The target is a bacterial type II toxin-antitoxin system toxin of the RelE/ParE family.

Target sequence: MYRIQLARRAERGLRRIRQGDPTSYQRIAEAIRSLARDPQPAGVVKMAMFDPPAWRLRVGQYRVVYEIHETEVVIVGVNVAPRGEVYR

Starting nanobody, numbered sequentially along the chain: QVQLQESGGGLVQAGGSLRLSCATSTHTFSKYSMAWFRQAPGKEREFVAVLSWSGVFTDYANSVKNRFTISRDNAKNTVYLQMNSLKPEDTAVYYCAADDDRGIITTPSASNNWGQGTQVTVSS

Predicted starting complex, target first:
């Protein structure tokens, strides 16, 4: 089980989504909580060009960007997914 | 370490409501992420609800969504769990947990700060 941490940018993104799209917010929150049990769910994409590498997961029209550390997952950002991003 | 004390448990008929409270003595309460867990006899402690320290992130176990609401009152250094439409399967000892590292408390091992628990019993 991983601990889940929220960076300030991720908190700001979640606040905006909760205000403007509360249904998607609920789905995003559930997806974030589920990362504690499985930080690499089906459909996740590794963004290996940076150090440390980041991961992105699509939830509807949004993406959750996060880092995986030894004992924790750090949610770096939550925002509208750029058009054309590939998710499997 | 933060001192946590739950209250508000009791016996209620199915369909009823209870509000649990978890009070602390520390004036730094607003820096803590808070969560509720519960433990039925013979089962492991399970996640019920979480509220991040900023209040932006909230989430609930699927079994309690739309029936339970977590909230906080920073003036009283208290977190609440409003439990509506209670069912016999909600019967458990309810525990609050706190974490001051901006973590989201999603598992029992994620926190060393626990209250002693308050019993909720829902009769059919």
């Amino acid at each position: 089980m991983y601990r889940i941490q929220l960076a300030r940018r991720a908190e700001r993104g979640l606040r905006r989504i909760r205000q403007g799209d509360p249904t998607s917010y609920q789905r995003i929150a559930e997806a974030i909580r589920s990362l504690a049990r499985d930080p690499q769910p089906a459909g996740v994409v590794k963004m290996a060009m940076f150090d440390p590498p980041a991961w992105r997961l699509r939830v509807g029209q949004y993406r959750v960007v996060y880092e995986i550390h030894e004992t924790e997952v750090v949610i770096v950002g939550v925002n509208v997914a750029p058009r054309g991003e590939v998710y499997r | 370490q933060v001192q946590l004390q739950e209250s508000g448990g009791g016996l209620v008929q199915a369909g009823g409501s209870l509000r649990l409270s978890c009070a602390t003595s520390t004036h730094t309460f607003s820096k803590y992420s808070m969560a509720w867990f519960r433990q039925a006899p013979g089962k492991e402690r399970e996640f019920v609800a979480v509220l991040s320290w900023s209040g932006v992130f909230t989430d609930y176990a699927n079994s309690v969504k739309n029936r339970f609401t977590i909230s906080r009152d920073n003036a009283k250094n208290t977190v609440y769990l409003q439990m509506n439409s209670l069912k016999p399967e909600d019967t458990a000892v309810y525990y609050c947990a706190a974490d001051d590292d901006r973590g989201i408390i999603t598992t029992p091992s994620a926190s060393n700060n626990w209250g002693q628990g308050t019993q909720v019993t829902v009769s059919s």

All structures and binding effects here are computed predictions, not experimental measurements.

## Gly103 to Ile

The first mutant changes the binder's Gly103, in CDR3, to Ile. The glycine backbone hydrogen-bonds to the target's Gln5. Predicted binding is about the same, so the parent sequence stays. Ile packs against target Arg3 and Gln5, perhaps offsetting the loss of that bond and of another between binder Trp53 and target Glu11.

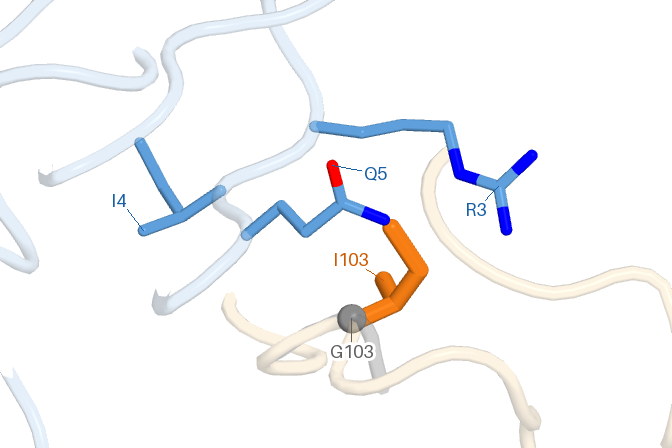
Gly103 to Ile beside target Arg3, Ile4 and Gln5, with the old side chain gray, the new one orange and target residues blue. The close-ups each come from a single predicted structure, whose polar contacts are dashed; a bond that most other predictions lack is treated as absent in the text.

## Ile104 to Val

Ile104 in CDR3, which pairs backbones with target Ile4 and packs against Ile4 and Leu6, becomes Val. The mutant is expected to bind about as well and is not kept. Its modelled placement is uncertain, so this says little about the shorter side chain.

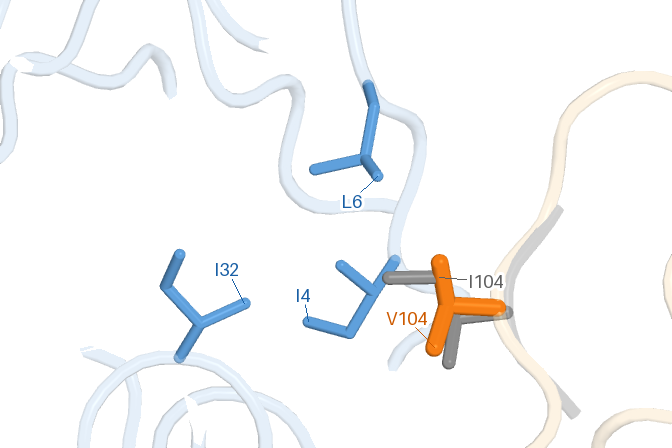
Ile104 to Val near target Ile4, Leu6 and Ile32.

## Phe57 to Trp, Thr107 to Phe

Phe57 in CDR2, resting on target Leu6, Ala29 and Ile32, becomes Trp, while Thr107 in CDR3, against target Met1, becomes Phe. The result is a poorer predicted binder with no reliable docking position. Either larger ring could be crowding the interface.

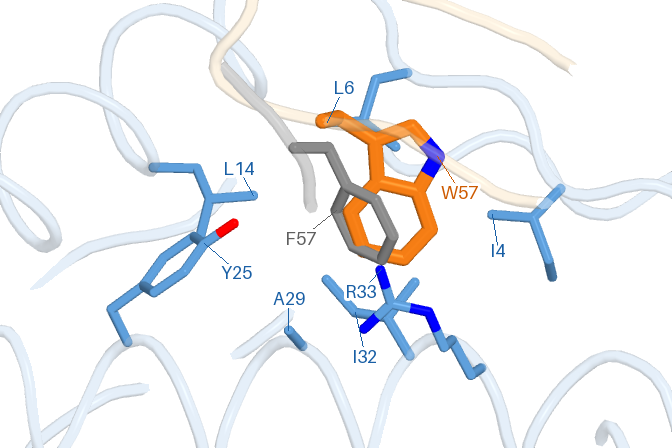
Phe57 to Trp among target Leu6, Tyr25, Ala29 and Ile32.

## Ser54 to Ile, Phe57 to Val

Ser54 in CDR2 hydrogen-bonds to target Glu11. It becomes Ile, and Phe57, on the hydrophobic patch around target Leu6, becomes Val. Predicted binding is weaker, and the new contacts are uncertain. Losing the hydroxyl or underfilling the patch could each be responsible.

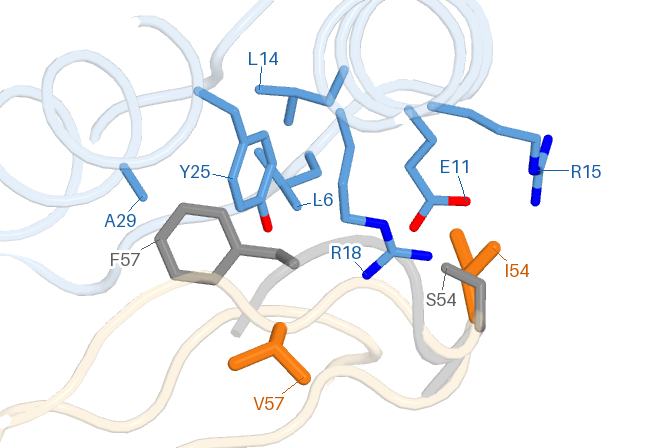
Ser54 to Ile and Phe57 to Val, overlaid on the parent's pose near target Leu6, Glu11 and Ala29.

## Val56 to Ile

Here Ile replaces Val56 in CDR2, which lies against target Glu11, Leu14 and Arg15 and makes backbone hydrogen bonds to Arg18 and Tyr25. Predicted binding is essentially unchanged, and the parent stays. Ile keeps those contacts, while binder Trp53 loses its bond to Glu11. The extra carbon apparently reaches nothing new.

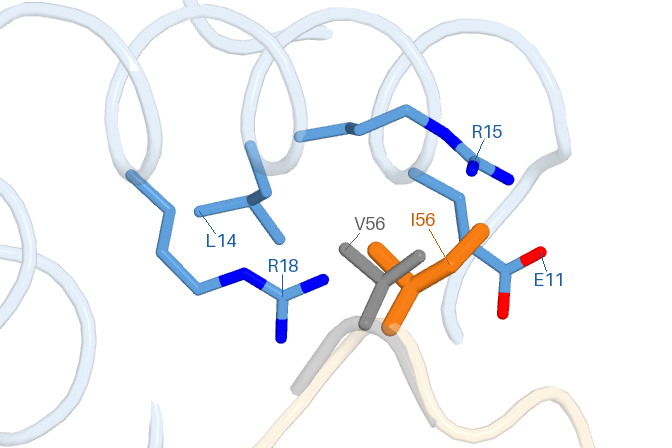
Val56 to Ile beside target Glu11, Leu14, Arg15 and Arg18.

## Ser54 to Val, Arg102 to Asn

Ser54, bonded to target Glu11, becomes Val, and Arg102 in CDR3, close to the like-charged target Arg8, becomes Asn. This mutant is expected to be a weaker binder. Its position on the target is unresolved. Any relief of repulsion may be outweighed by losing the serine hydroxyl, but the two effects cannot be separated.

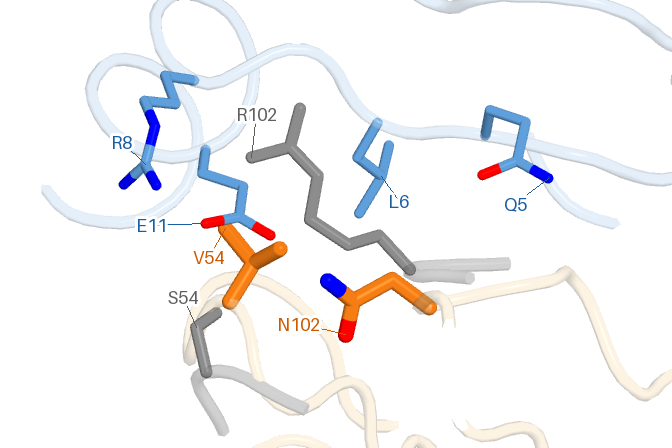
Ser54 to Val and Arg102 to Asn, overlaid on the parent's pose near target Arg8 and Glu11.

## Thr106 to Tyr

Thr106 in CDR3 packs against target Arg33 and is replaced by Tyr. The mutant is a far better predicted binder and becomes the parent sequence.

Tyr reaches target Ile4 as well as Arg33. An aromatic ring suits both a hydrophobic side chain and arginine's flat charged group, so bridging them probably explains the gain. Elsewhere, binder Phe57 picks up target Tyr25 and binder Asn62 bonds to Arg33. These gains come despite binder Lys65 nearing the like-charged Arg33, and Trp53, Gly55 and Gly103 losing hydrogen bonds to the target.

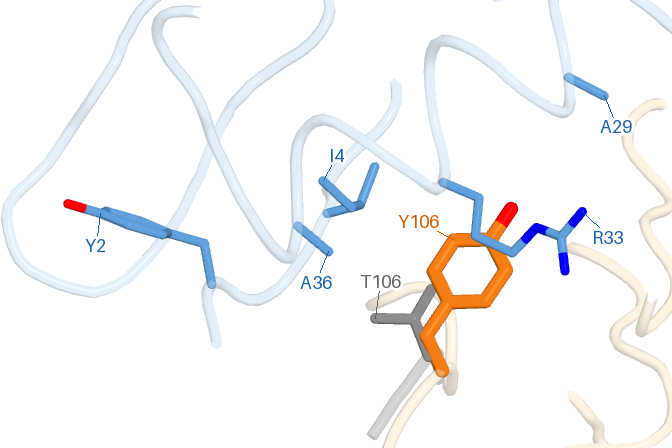
Thr106 to Tyr near target Ile4, Ala29 and Arg33.

## Ser54 to Tyr, Asp101 to Glu

On the Tyr106 parent, Ser54, still bonded to target Glu11, becomes Tyr. Asp101 in CDR3, with a salt bridge to target Arg3 and a backbone bond to Gln5, becomes Glu. Together they give weaker predicted binding. Glu keeps both interactions, but Tyr only grazes Glu11. Binder Ser52 gains a bond to Glu11, while Val56 loses its packing there. The bulky ring is the likelier cause, though it is not tested alone.

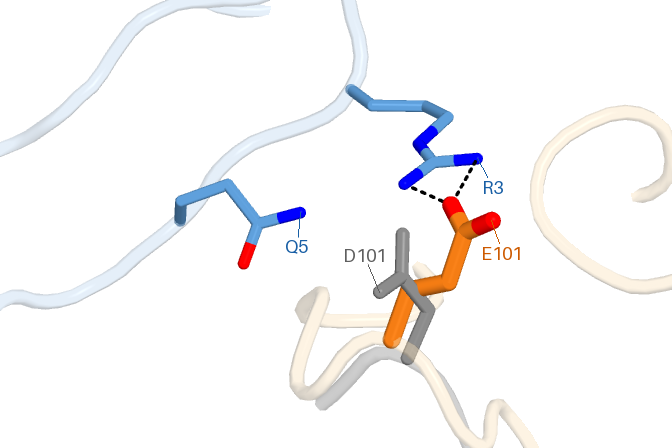
Asp101 to Glu beside target Arg3 and Gln5.

## Ile104 to Val, with Tyr106

Ile104, still against target Ile4 and Leu6, again becomes Val. The mutant is a poorer predicted binder. Val keeps the backbone pairing and both packing partners, but neighboring contacts shift, bringing binder Arg102 near target Arg8. Since this replacement looked neutral earlier, the extra carbon may matter only in the interface formed with Tyr106.

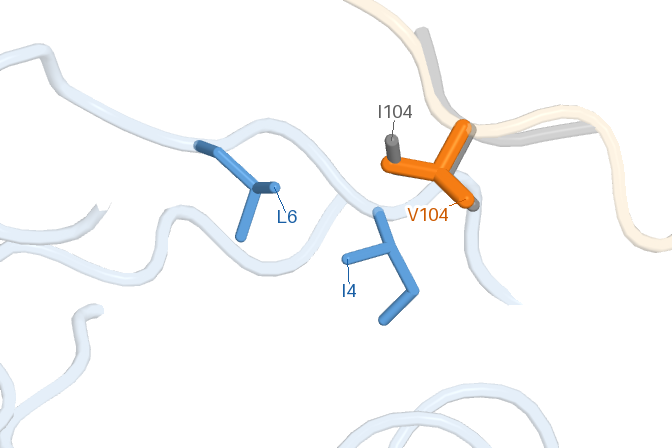
Ile104 to Val against target Ile4 and Leu6.

## Asp59 to Tyr

Asp59 in CDR2 touches target Ala29 and forms a salt bridge with Arg33. With Tyr in its place, predicted binding is far weaker, and no dependable complex emerges. Both the lost charge and the added bulk could contribute.

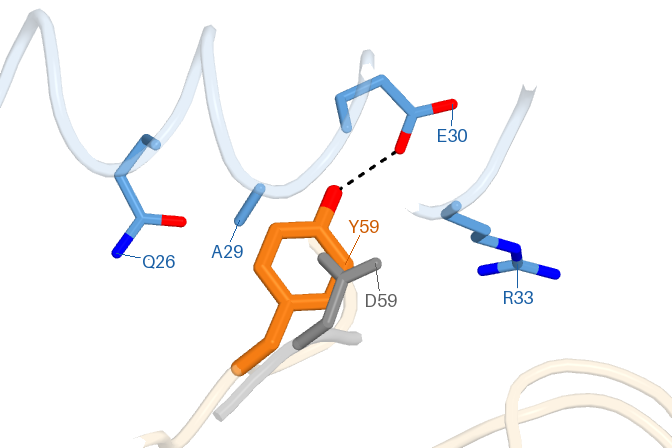
Asp59 to Tyr near target Gln26, Ala29, Glu30 and Arg33.

## Asp59 to Val

The same Asp59, paired with target Arg33, now becomes Val. This is expected to be a much weaker binder, again without a trustworthy placement. Val is small, so bulk alone is an unlikely explanation, and the missing salt bridge fits both replacements.

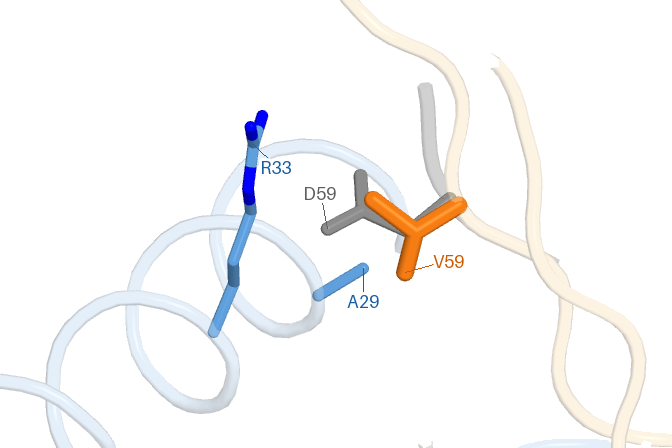
Asp59 to Val beside target Ala29 and Arg33.

## Asp59 to Asn, Gly103 to Leu

Asn replaces Asp59 opposite target Arg33, and Leu replaces Gly103, which now only brushes target Arg3, Ile4 and Gln5. The pair makes a far poorer predicted binder whose contacts cannot be assigned. Asn has nearly the shape of Asp without the charge, which again points to the salt bridge, although Leu may share the blame.

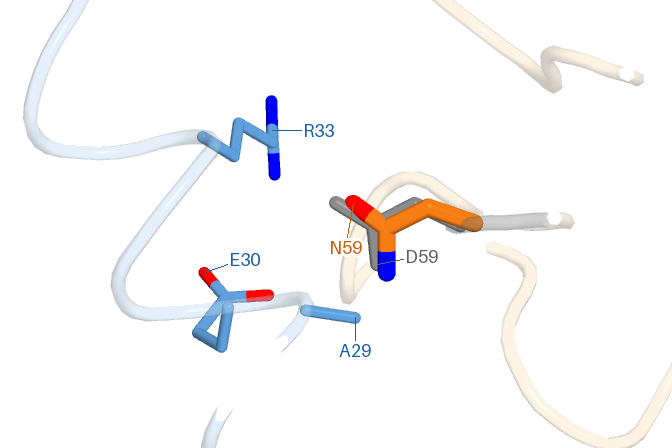
Asp59 to Asn near target Ala29, Glu30 and Arg33.

## Ser54 to Thr, Val56 to Met

Ser54, hydrogen-bonded to target Glu11, becomes Thr. Val56, packed against target Glu11 and Arg15 with a backbone bond to Arg18, becomes Met. Predicted binding is stronger, and both replacements enter the parent sequence.

Thr keeps the hydrogen bond and adds packing on target Arg8 and Glu11. Met keeps valine's contacts and extends to target Arg12, while binder Ser52 gains a bond to Glu11. The likely benefit is fuller coverage of this helix, whose charged side chains have nonpolar stems, though this mutant cannot divide the credit.

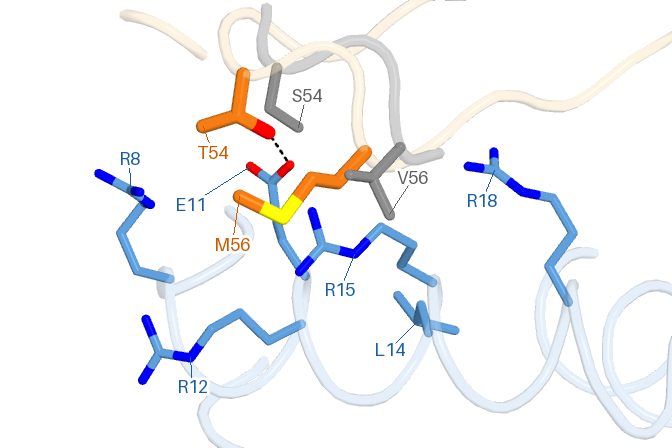
Ser54 to Thr and Val56 to Met along target Arg8, Glu11, Arg12 and Arg15.

## Thr58 to Pro

Thr58 in CDR2, which hydrogen-bonds to target Arg18 and, through its backbone, to Tyr25, becomes Pro. The mutant is expected to be a weaker binder than the new parent. The Tyr25 bond survives, but Pro merely packs on Arg18, suggesting that the hydroxyl is useful. Proline's rigidity may also strain the backbone.

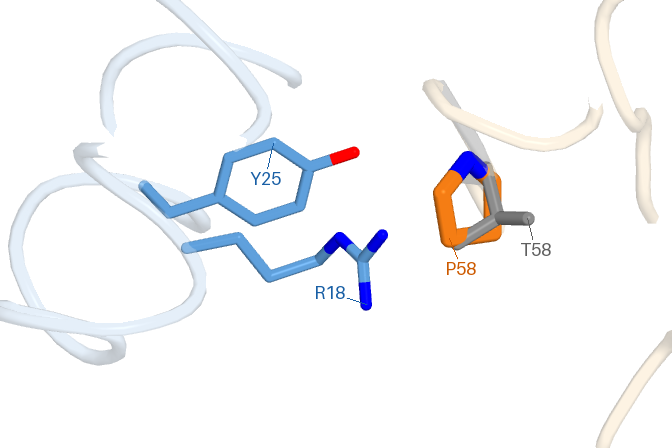
Thr58 to Pro beside target Arg18 and Tyr25.

## Met56 to Val

Met56, lying across target Glu11, Arg12 and Arg15, returns to Val while Thr54 stays. The reversion weakens predicted binding. Val no longer reaches Arg12, and new packing between binder Phe57 and target Ile32 does not compensate. This isolates a contribution from Met, probably through its longer reach.

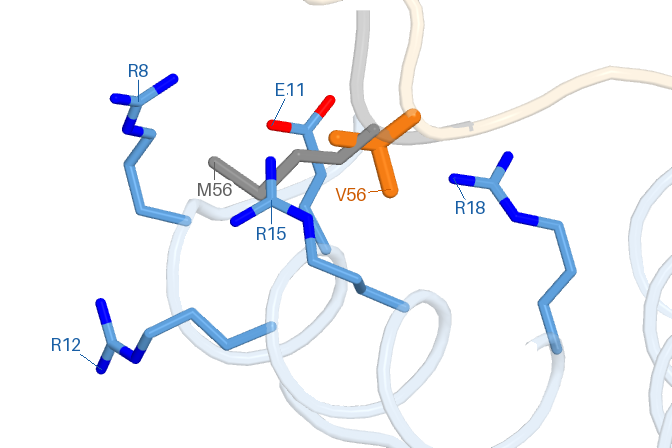
Met56 to Val near target Glu11, Arg12 and Arg15.

## Gly103 to Ile, on the current parent

Gly103, in only light contact with target Arg3, Ile4 and Gln5, is again replaced by Ile. This gives a poorer predicted binder. Ile packs on Gln5 and binder Arg102 pairs backbones with target Leu6, but binder Asp101 loses its backbone bond to Gln5. A replacement tolerated at the start may now disturb how the loop lies, though the contacts do not settle it.

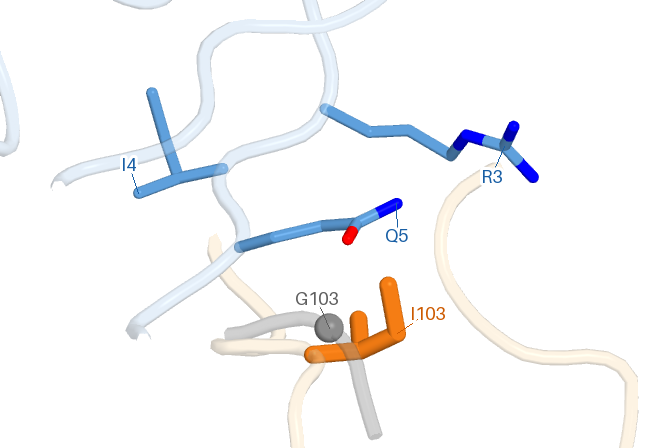
Gly103 to Ile alongside target Arg3, Ile4 and Gln5.

## Phe57 to Leu, Asp99 to Arg

Phe57, now contacting target Leu6, Leu14, Tyr25 and Ala29, becomes Leu. Asp99 in CDR3, salt-bridged to target Arg3, becomes Arg. Predicted binding is much weaker, with no clear bound arrangement. The charge reversal probably repels Arg3, and Leu may underfill the patch. Either could account for the drop.

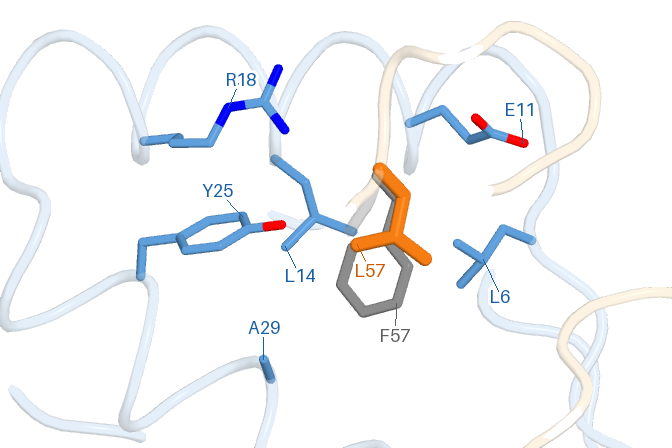
Phe57 to Leu, overlaid on the parent's pose among target Leu6, Leu14, Tyr25 and Ala29.

## Ser52 to Arg

Ser52 in CDR2, hydrogen-bonded to target Glu11, becomes Arg. The mutant is expected to be a far weaker binder and cannot be placed reliably. Although Arg could pair with Glu11 in principle, it is probably too large for this spot, and the same target helix is rich in arginine.

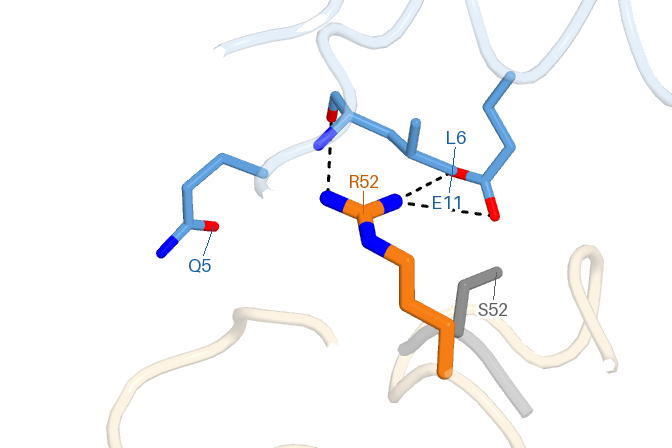
Ser52 to Arg near target Gln5, Leu6 and Glu11.

## What the predictions favor

The best design carries Ser54 to Thr, Val56 to Met and Thr106 to Tyr. It is a far better predicted binder than the start, with a moderately confident modelled interface.

Final sequence: QVQLQESGGGLVQAGGSLRLSCATSTHTFSKYSMAWFRQAPGKEREFVAVLSWTGMFTDYANSVKNRFTISRDNAKNTVYLQMNSLKPEDTAVYYCAADDDRGIIYTPSASNNWGQGTQVTVSS

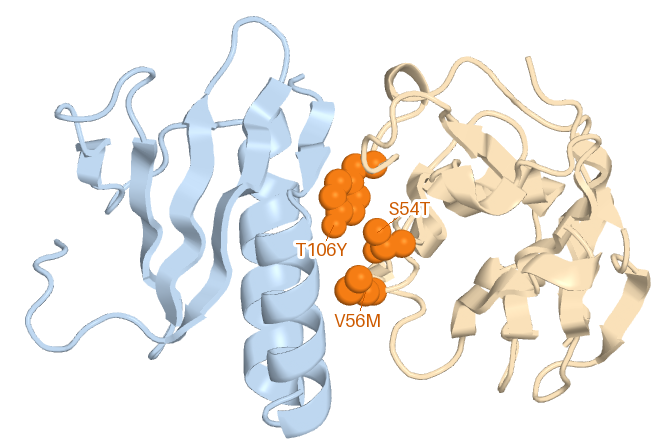
The final complex, with the target pale blue, the binder pale orange and the changed side chains as orange spheres.

Around target Arg33, the predictions favor an aromatic ring at binder position 106 that also reaches Ile4, and a negative charge at 59. Along the target's Glu11 helix, they favor small hydroxyl-bearing residues at binder positions 52, 54 and 58, and a long, flexible Met at 56. On the target's first strand, they favor Ile104 against Ile4 and Leu6, with Gly103 beside it and the binder's acidic residues 99 and 101 facing Arg3. Binder Phe57 appears to suit the hydrophobic patch, although its replacements are only tested in pairs.

The changes to avoid are removing the charge at 59, placing Arg at 52 or Pro at 58, and shortening 56 or 104. Paired replacements also suggest caution with Arg at 99 and with bulky or purely hydrophobic residues at 54.